Designing a minibinder for an ANR family transcriptional regulator

Target, from Photorhabdus: MDITYFNFSQRAIQSEREEKYETAAIFWKKVSEHARHSSNRKWAEYRSELNSKRHSLHERHQQWQADNKRRRKEDGETKRLAGALKTHIDKENDSVSIKDIQQLIQKAKELEECGMFRRASEVYSEAIDRALTDKERERCTIDAKRCARKARLPHYCER

Starting binder, 83 residues: MSEALEEVSEEAKEVIKGDPDLSELFSQWRRPHGAPPEDSGFSPEEREQYVRDDLRFIIEYARSRSSDEEKRRVLEELLERLS

Predicted starting complex, target first:
Amino acid sequence: MDITYFNFSQRAIQSEREEKYETAAIFWKKVSEHARHSSNRKWAEYRSELNSKRHSLHERHQQWQADNKRRRKEDGETKRLAGALKTHIDKENDSVSIKDIQQLIQKAKELEECGMFRRASEVYSEAIDRALTDKERERCTIDAKRCARKARLPHYCER
Amino acid sequence: MSEALEEVSEEAKEVIKGDPDLSELFSQWRRPHGAPPEDSGFSPEEREQYVRDDLRFIIEYARSRSSDEEKRRVLEELLERLS
């Protein structure tokens, strides 16, 4: 038995146990290069390919979990902020005033700074409905469109 | 391969059927080179464990990716039958 073959085999096995699949694939490839028997070489080549595939799947799964966790955090923040905004709006629902529109604009700006562009766009659009002048309406329209465009960027896209 | 392992593998195949990456891994697992060679120095028990562990990986990964509660329950049952 080639001592190099044995050493690479042990490293490959240990790497698999540690779930270091890319490293395991490298060591199994080296095992195949030092195998004297074709059956052992074919087995090592298979293990190398298997661990390369495991690595790809493992990385995609970690990315999927990270995206899913971010989405749940964003949904929770959106629901909490929407709940707070709804409570505030309900307190003011019997009148429309210049003060109400400035509060909506300020809330939309805060949501935009938090990266909640879909929610910010909705709040700017609500301010449009309450605008008393054409200049206020135009400004809020521009801001709502800006936020709607930002909400479609891939890293903010809703699943 | 044992009859129990074969039964679990056939049920797993049906559950993962819609996932092309997992179906590819399953196909490779079923190939003749999916177990250590008899002249590899592994005992028969070690060879069986490799085959079992590779199937377990496929099933565990499918479970972790599934949002369907019924699929997850089926996959969990399959994992218990592999233990």
């Amino acid at each position: 038995m080639d001592i190099t073959y044995f050493n690479f085999s042990q490293r490959a096995i240990q790497s698999e146990r540690e779930e270091k699949y890319e490293t395991a694939a490298i060591f199994w490839k080296k095992v195949s290069e030092h195998a004297r028997h074709s059956s052992n070489r074919k087995w090592a080549e298979y293990r190398s390919e298997l661990n390369s595939k495991r690595h790809s799947l493992h990385e995609r799964h970690q990315q999927w979990q990270a995206d899913n966790k971010r989405r749940r955090k964003e949904d929770g923040e959106t629901k909490r902020l929407a709940g707070a905004l709804k409570t505030h709006i309900d307190k003011e629902n019997d009148s429309v005033s210049i003060k109400d529109i400035q509060q909506l604009i300020q809330k939309a700006k805060e949501l935009e700074e938090c990266g909640m562009f879909r929610r910010a766009s909705e709040v700017y659009s609500e301010a449009i409905d309450r605008a008393l002048t054409d200049k206020e309406r135009e400004r809020c329209t521009i801001d709502a469109k800006r936020c709607a465009r930002k909400a479609r960027l891939p890293h903010y896209c809703e699943r | 391969m044992s009859e129990a392992l074969e039964e679990v593998s056939e049920e797993a195949k049906e559950v993962i059927k819609g996932d092309p990456d997992l179906s590819e891994l399953f196909s490779q697992w079923r190939r003749p080179h999916g177990a250590p060679p008899e002249d590899s120095g592994f005992s028969p028990e070690e060879r069986e464990q490799y085959v079992r562990d590779d199937l377990r990986f496929i099933i565990e990964y499918a479970r972790s990716r599934s949002s369907d509660e019924e699929k997850r329950r089926v996959l969990e049952e399959l994992l218990e039958r592999l233990s």

The target site is mostly helical, mixing hydrophobic side chains (I13, W43, L57) with basic ones (R47, K53, R54, R60). The binder meets it with helices 3 and 4 and their connecting loop. All structures and outcomes here are computed predictions, not experimental measurements. Each variant is built from and compared with the reference, the best design so far. Mutations are always in the binder and carry forward only when a variant becomes the reference.

1. Problem: How does L22F/R65K fare? Solution: It comes out behind in the prediction. Binder L22 in helix 3 has no stable contact, and binder R65 in helix 4 only grazes target L57 and H61. The variant cannot be placed reliably, and these sparse contacts do not explain why.

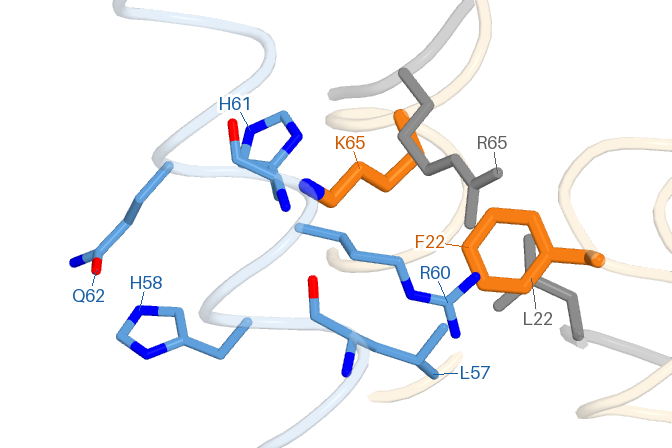
L22F/R65K overlaid on the reference pose, with old side chains gray, new ones orange and target residues, including L57 and H61, blue. Dashes in these pictures mark polar contacts in a single prediction; the text follows the consensus of the predictions, so the two can differ.

2. Problem: What does Q28K/D54M do? Solution: The prediction puts it behind, with an uncertain pose. Binder Q28 only brushes the target, but binder D54 in helix 4 forms salt bridges with target R47 and R54. Removing that acid while adding a lysine plausibly suits this basic surface poorly.

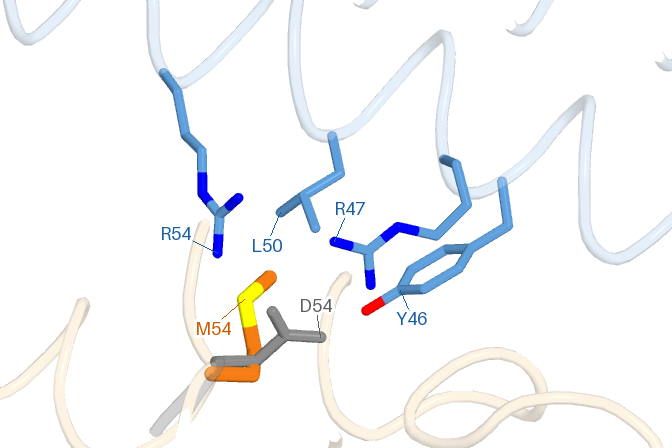
D54M overlaid on the reference pose, near target R47 and R54.

3. Problem: How does G34M/Y50H compare? Solution: It comes out behind. Binder G34 in the loop skims target W43 and Y46, while binder Y50 rests against target W43 and R47. Lost flexibility or packing could matter, but the variant has no dependable pose.

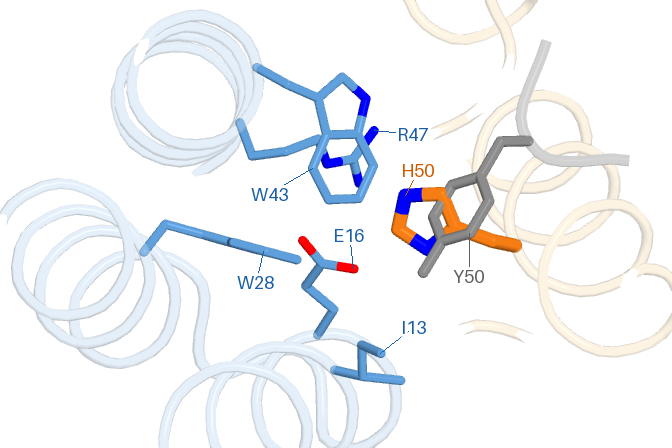
Y50H near target W28, W43 and R47.

4. Problem: What follows from E24L/P37T/F42V? Solution: This variant falls behind and cannot be positioned reliably. It removes binder E24's salt bridge to target K53 and alters loop residues lying against target S39, W43 and I13. Any of these changes might contribute.

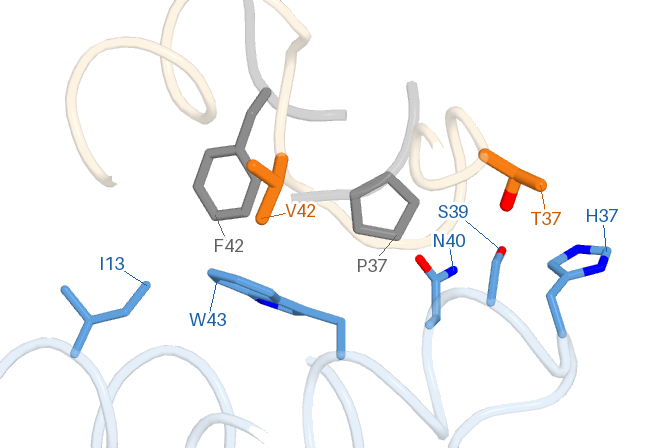
P37T/F42V overlaid on the reference pose, near target I13, S39 and W43.

5. Problem: Where does D21E/S64A land? Solution: About level, so the reference stays. Binder D21's salt bridge to target R60 and binder S64's hydrogen bond to target H61 disappear. The pose shifts, and new packing against target N40, Y46 and L50 may offset these and other losses.

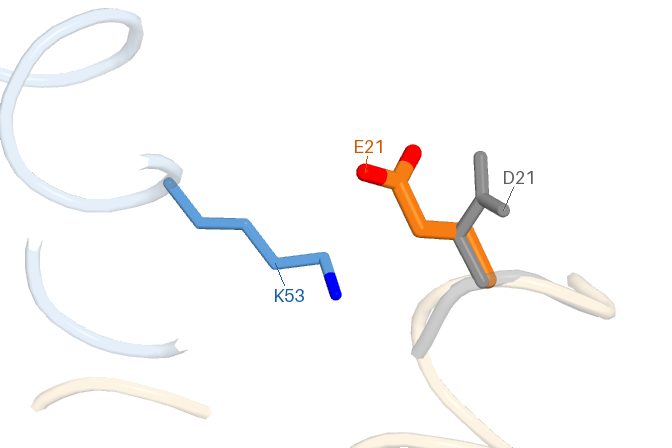
D21E near target K53, with the reference overlaid on the variant's pose.

6. Problem: How does G34E/Y50V/D54N fare? Solution: It comes out far behind in the prediction. Neutral asparagine cannot reproduce binder D54's salt bridges, and valine has less reach than tyrosine toward target W43. With three mutations and no trustworthy pose, both explanations remain tentative.

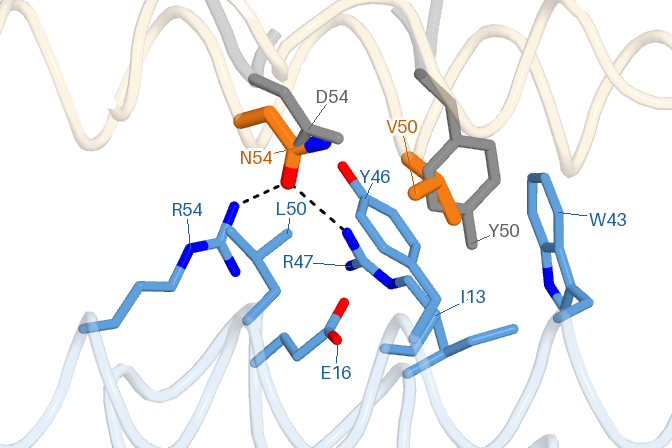
Y50V/D54N near target W43, R47 and R54.

7. Problem: What does A35V/R65H/E80R do? Solution: It comes out ahead and becomes the reference. Where arginine made only glancing contact, binder H65 hydrogen-bonds to target H61 and packs against target H61 and W64. Target R60 also gains bonds to binder D19 and Y61. Binder position 35 still only grazes the target and position 80 has no lasting contact, so the histidine ring is the likeliest contributor, though it is not tested alone.

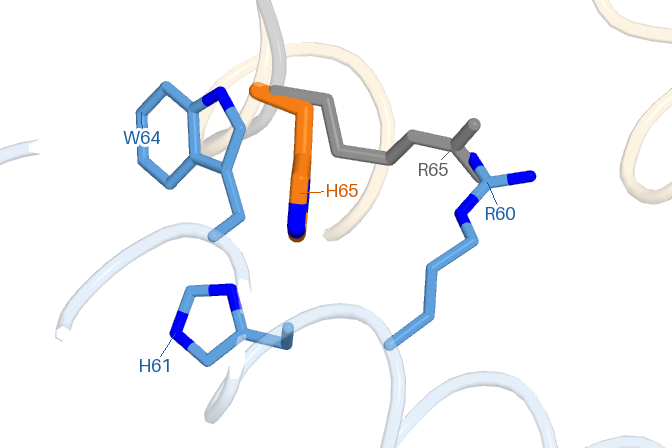
R65H near target H61 and W64, with the earlier binder overlaid on the variant's pose.

8. Problem: How does S40N/D53E compare? Solution: The variant comes out behind. The new loop asparagine reaches target M1, Y5 and N40, while binder position 53 remains marginal. However, the pose shifts and binder P36 and P37 leave target W43, which may outweigh the gains.

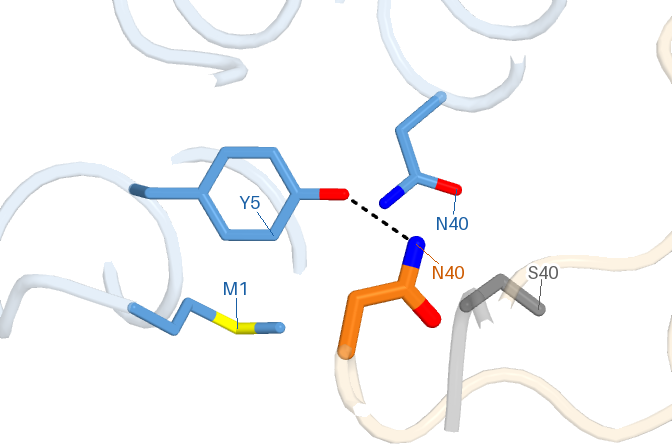
S40N near target M1, Y5 and N40.

9. Problem: What follows from P36K/Y50M/F57N? Solution: The prediction places it far behind, without a reliable pose. In the reference, binder P36 and Y50 lean on target W43, and binder F57 on target Y21 and R54. Polar replacements at two packing positions may be costly, but no single mutation can be blamed.

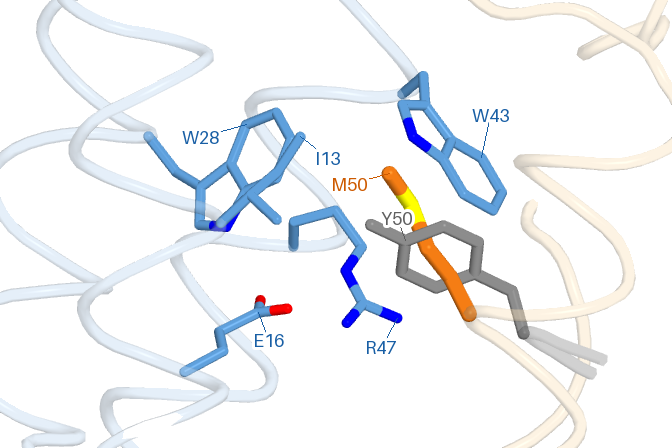
Y50M near target W28, W43 and R47.

10. Problem: Where does D19N/Y50P/S64L land? Solution: Behind the reference. Binder L64 packs against target H61, but binder position 19 loses its salt bridge to target R60, and the proline gives up tyrosine's packing against target W43 and R47. Lacking a backbone amide hydrogen, proline may also disturb helix 4.

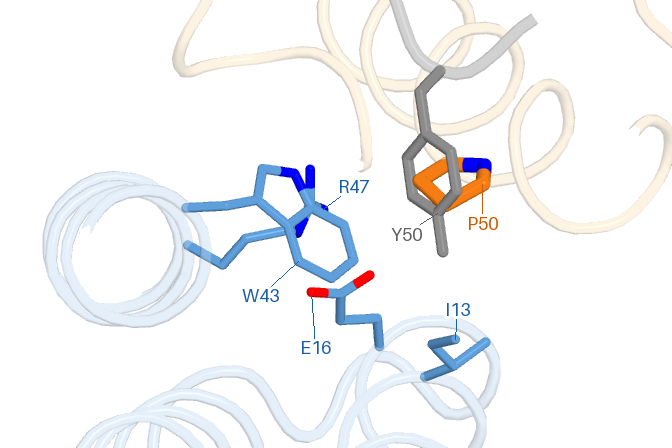
Y50P near target W43 and R47.

11. Problem: How does Q28V/Y50M fare? Solution: It comes out ahead in the prediction and becomes the reference. Binder V28 in helix 3 nestles against target Y46, E49, L50 and K53, where glutamine made little contact. Binder M50 keeps packing against target W43 but not R47, and binder W29 and R31 gain bonds to target Y46 and E49, respectively. Valine's nonpolar surface plausibly suits this patch, although the two mutations are not separated.

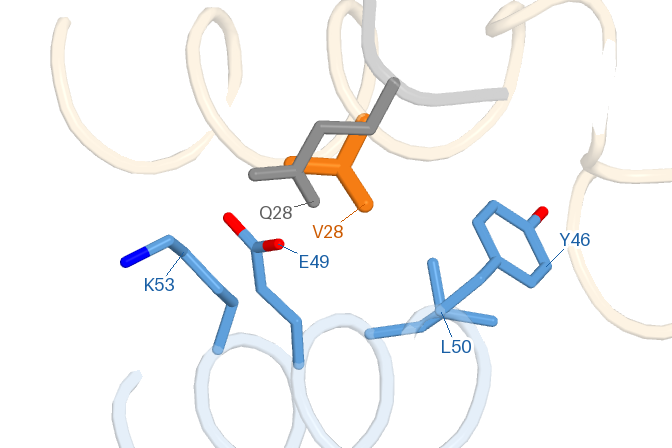
Q28V near target Y46, E49, L50 and K53.

12. Problem: What does P37G/D39N/F42M do? Solution: It finishes about level, leaving the reference unchanged. Binder G37 trades proline's packing for a backbone hydrogen bond to target N40, while binder position 39 loses its bond to that residue. Binder M42 retains target I13 but not W43. Gains and losses in the loop appear to cancel.

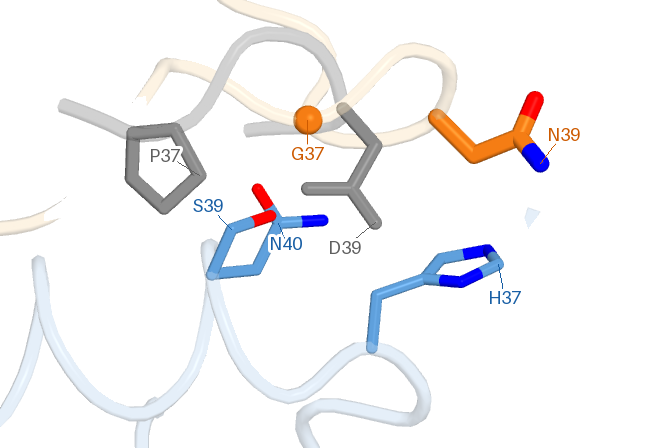
P37G/D39N near target S39 and N40, with the reference overlaid on the variant's pose.

13. Problem: How does D19N/W29Q/S64V compare? Solution: It comes out far behind. Binder V64 gains packing against target H61 and W64, but binder position 29 loses its backbone hydrogen bond to target Y46. As in variant 10, target R60 loses its bonds to binder positions 19 and 61, suggesting that they matter.

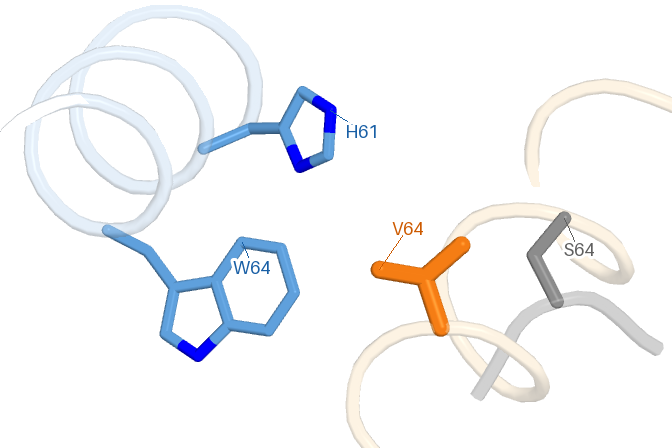
S64V near target H61 and W64.

14. Problem: What follows from H33F? Solution: The prediction puts it far behind. Phenylalanine presses against target W43 and Y46, which the loop histidine only brushed, while binder P36 loses its packing against target W43. The larger, nonpolar ring may disturb the loop, but the contacts hardly explain so large a drop.

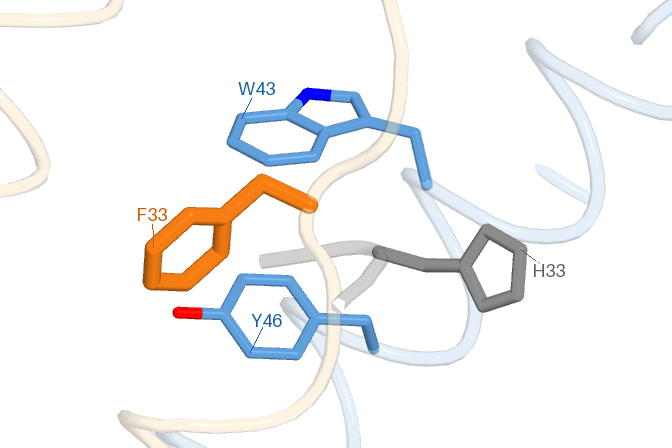
H33F near target W43 and Y46.

15. Problem: Where does G41V land? Solution: Ahead, making it the new reference. The loop glycine had no stable contact, whereas valine lies against target Y5 and F6. Covering these aromatic rings probably supplies the benefit, though other loop contacts also rearrange: binder H33 now packs against target W43 in place of binder P36 and P37.

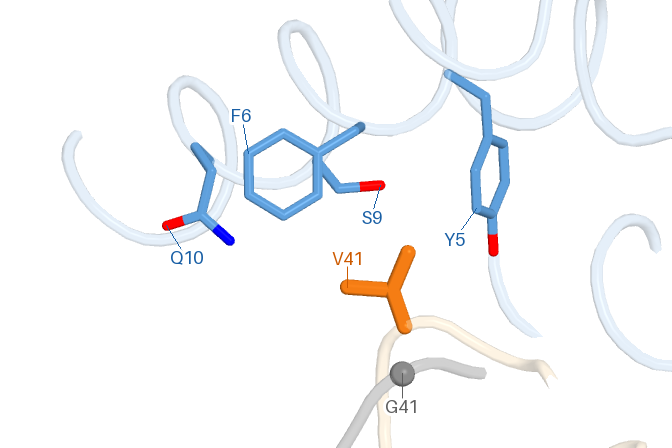
G41V near target Y5 and F6.

16. Problem: How does H33F/E76R/S83A fare? Solution: It comes out far behind. Either ring at binder position 33 packs against target W43 and Y46, and binder positions 76 and 83 make no lasting contact before or after. The contacts offer no explanation, but variant 14 makes H33F the main suspect.

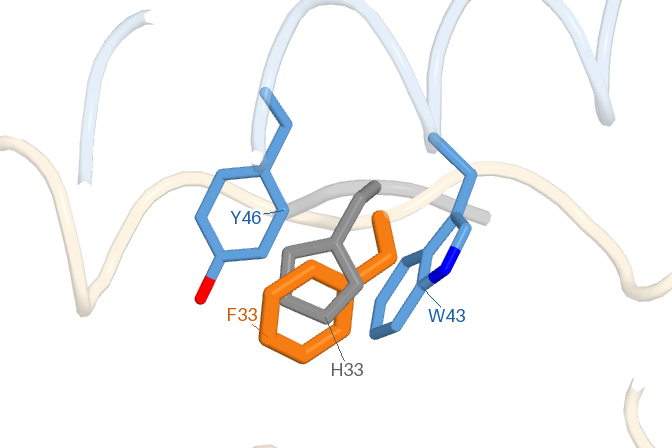
H33F near target W43 and Y46, with the reference overlaid on the variant's pose.

17. Problem: What does Y61Q do? Solution: It falls behind in the prediction. Glutamine in helix 4 keeps contact with target H61 but loses tyrosine's packing against target L57 and hydrogen bond to target R60. This position seems to benefit from a broad ring with a polar tip.

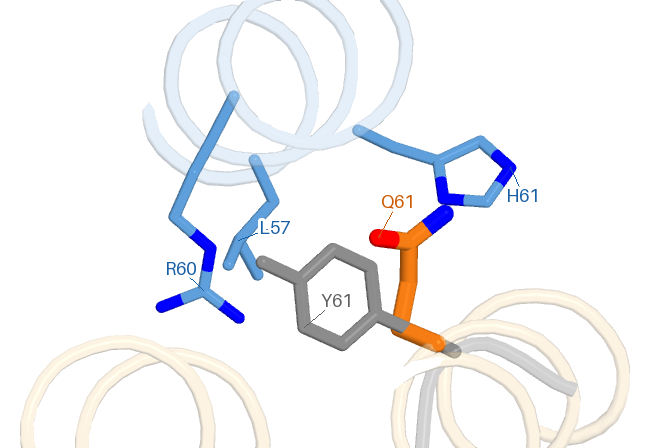
Y61Q near target L57, R60 and H61.

The best design overall is variant 15, which carries Q28V/A35V/G41V/Y50M/R65H/E80R. It comes out far ahead of the start in the prediction, with a confidently modelled interface.

Final binder: MSEALEEVSEEAKEVIKGDPDLSELFSVWRRPHGVPPEDSVFSPEEREQMVRDDLRFIIEYARSHSSDEEKRRVLEELLRRLS

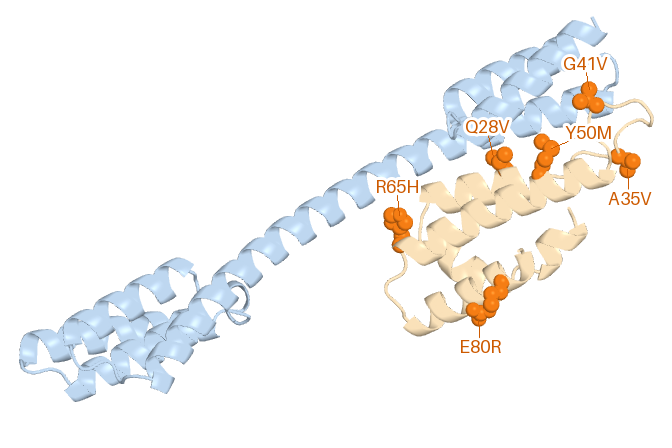
The final complex, with the target pale blue, the binder pale orange and side chains that differ from the start as orange spheres.

What does this target want from a binder? The predictions favor nonpolar side chains at three binder positions: V41 against target Y5 and F6, V28 against target L50 and its neighbors, and M50 against target W28 and W43. Of these, only G41V is tested alone. Along helix 4, they favor rings: binder F57 against target Y21 and R54, and the hydrogen-bonding binder Y61 and H65 beside target R60, H61 and W64.

The favored designs also keep acids opposite the target's bases, with binder D19 and D21 facing target R60, binder E24 facing target K53, and binder D54 facing target R47 and R54. Every variant that neutralizes one of these comes out behind, though always alongside other mutations.

The predictions argue against replacing binder H33 with phenylalanine or binder Y61 with glutamine and, less directly, against histidine, valine or proline at binder position 50. Added packing is not enough by itself, so each new contact should be weighed against those it displaces.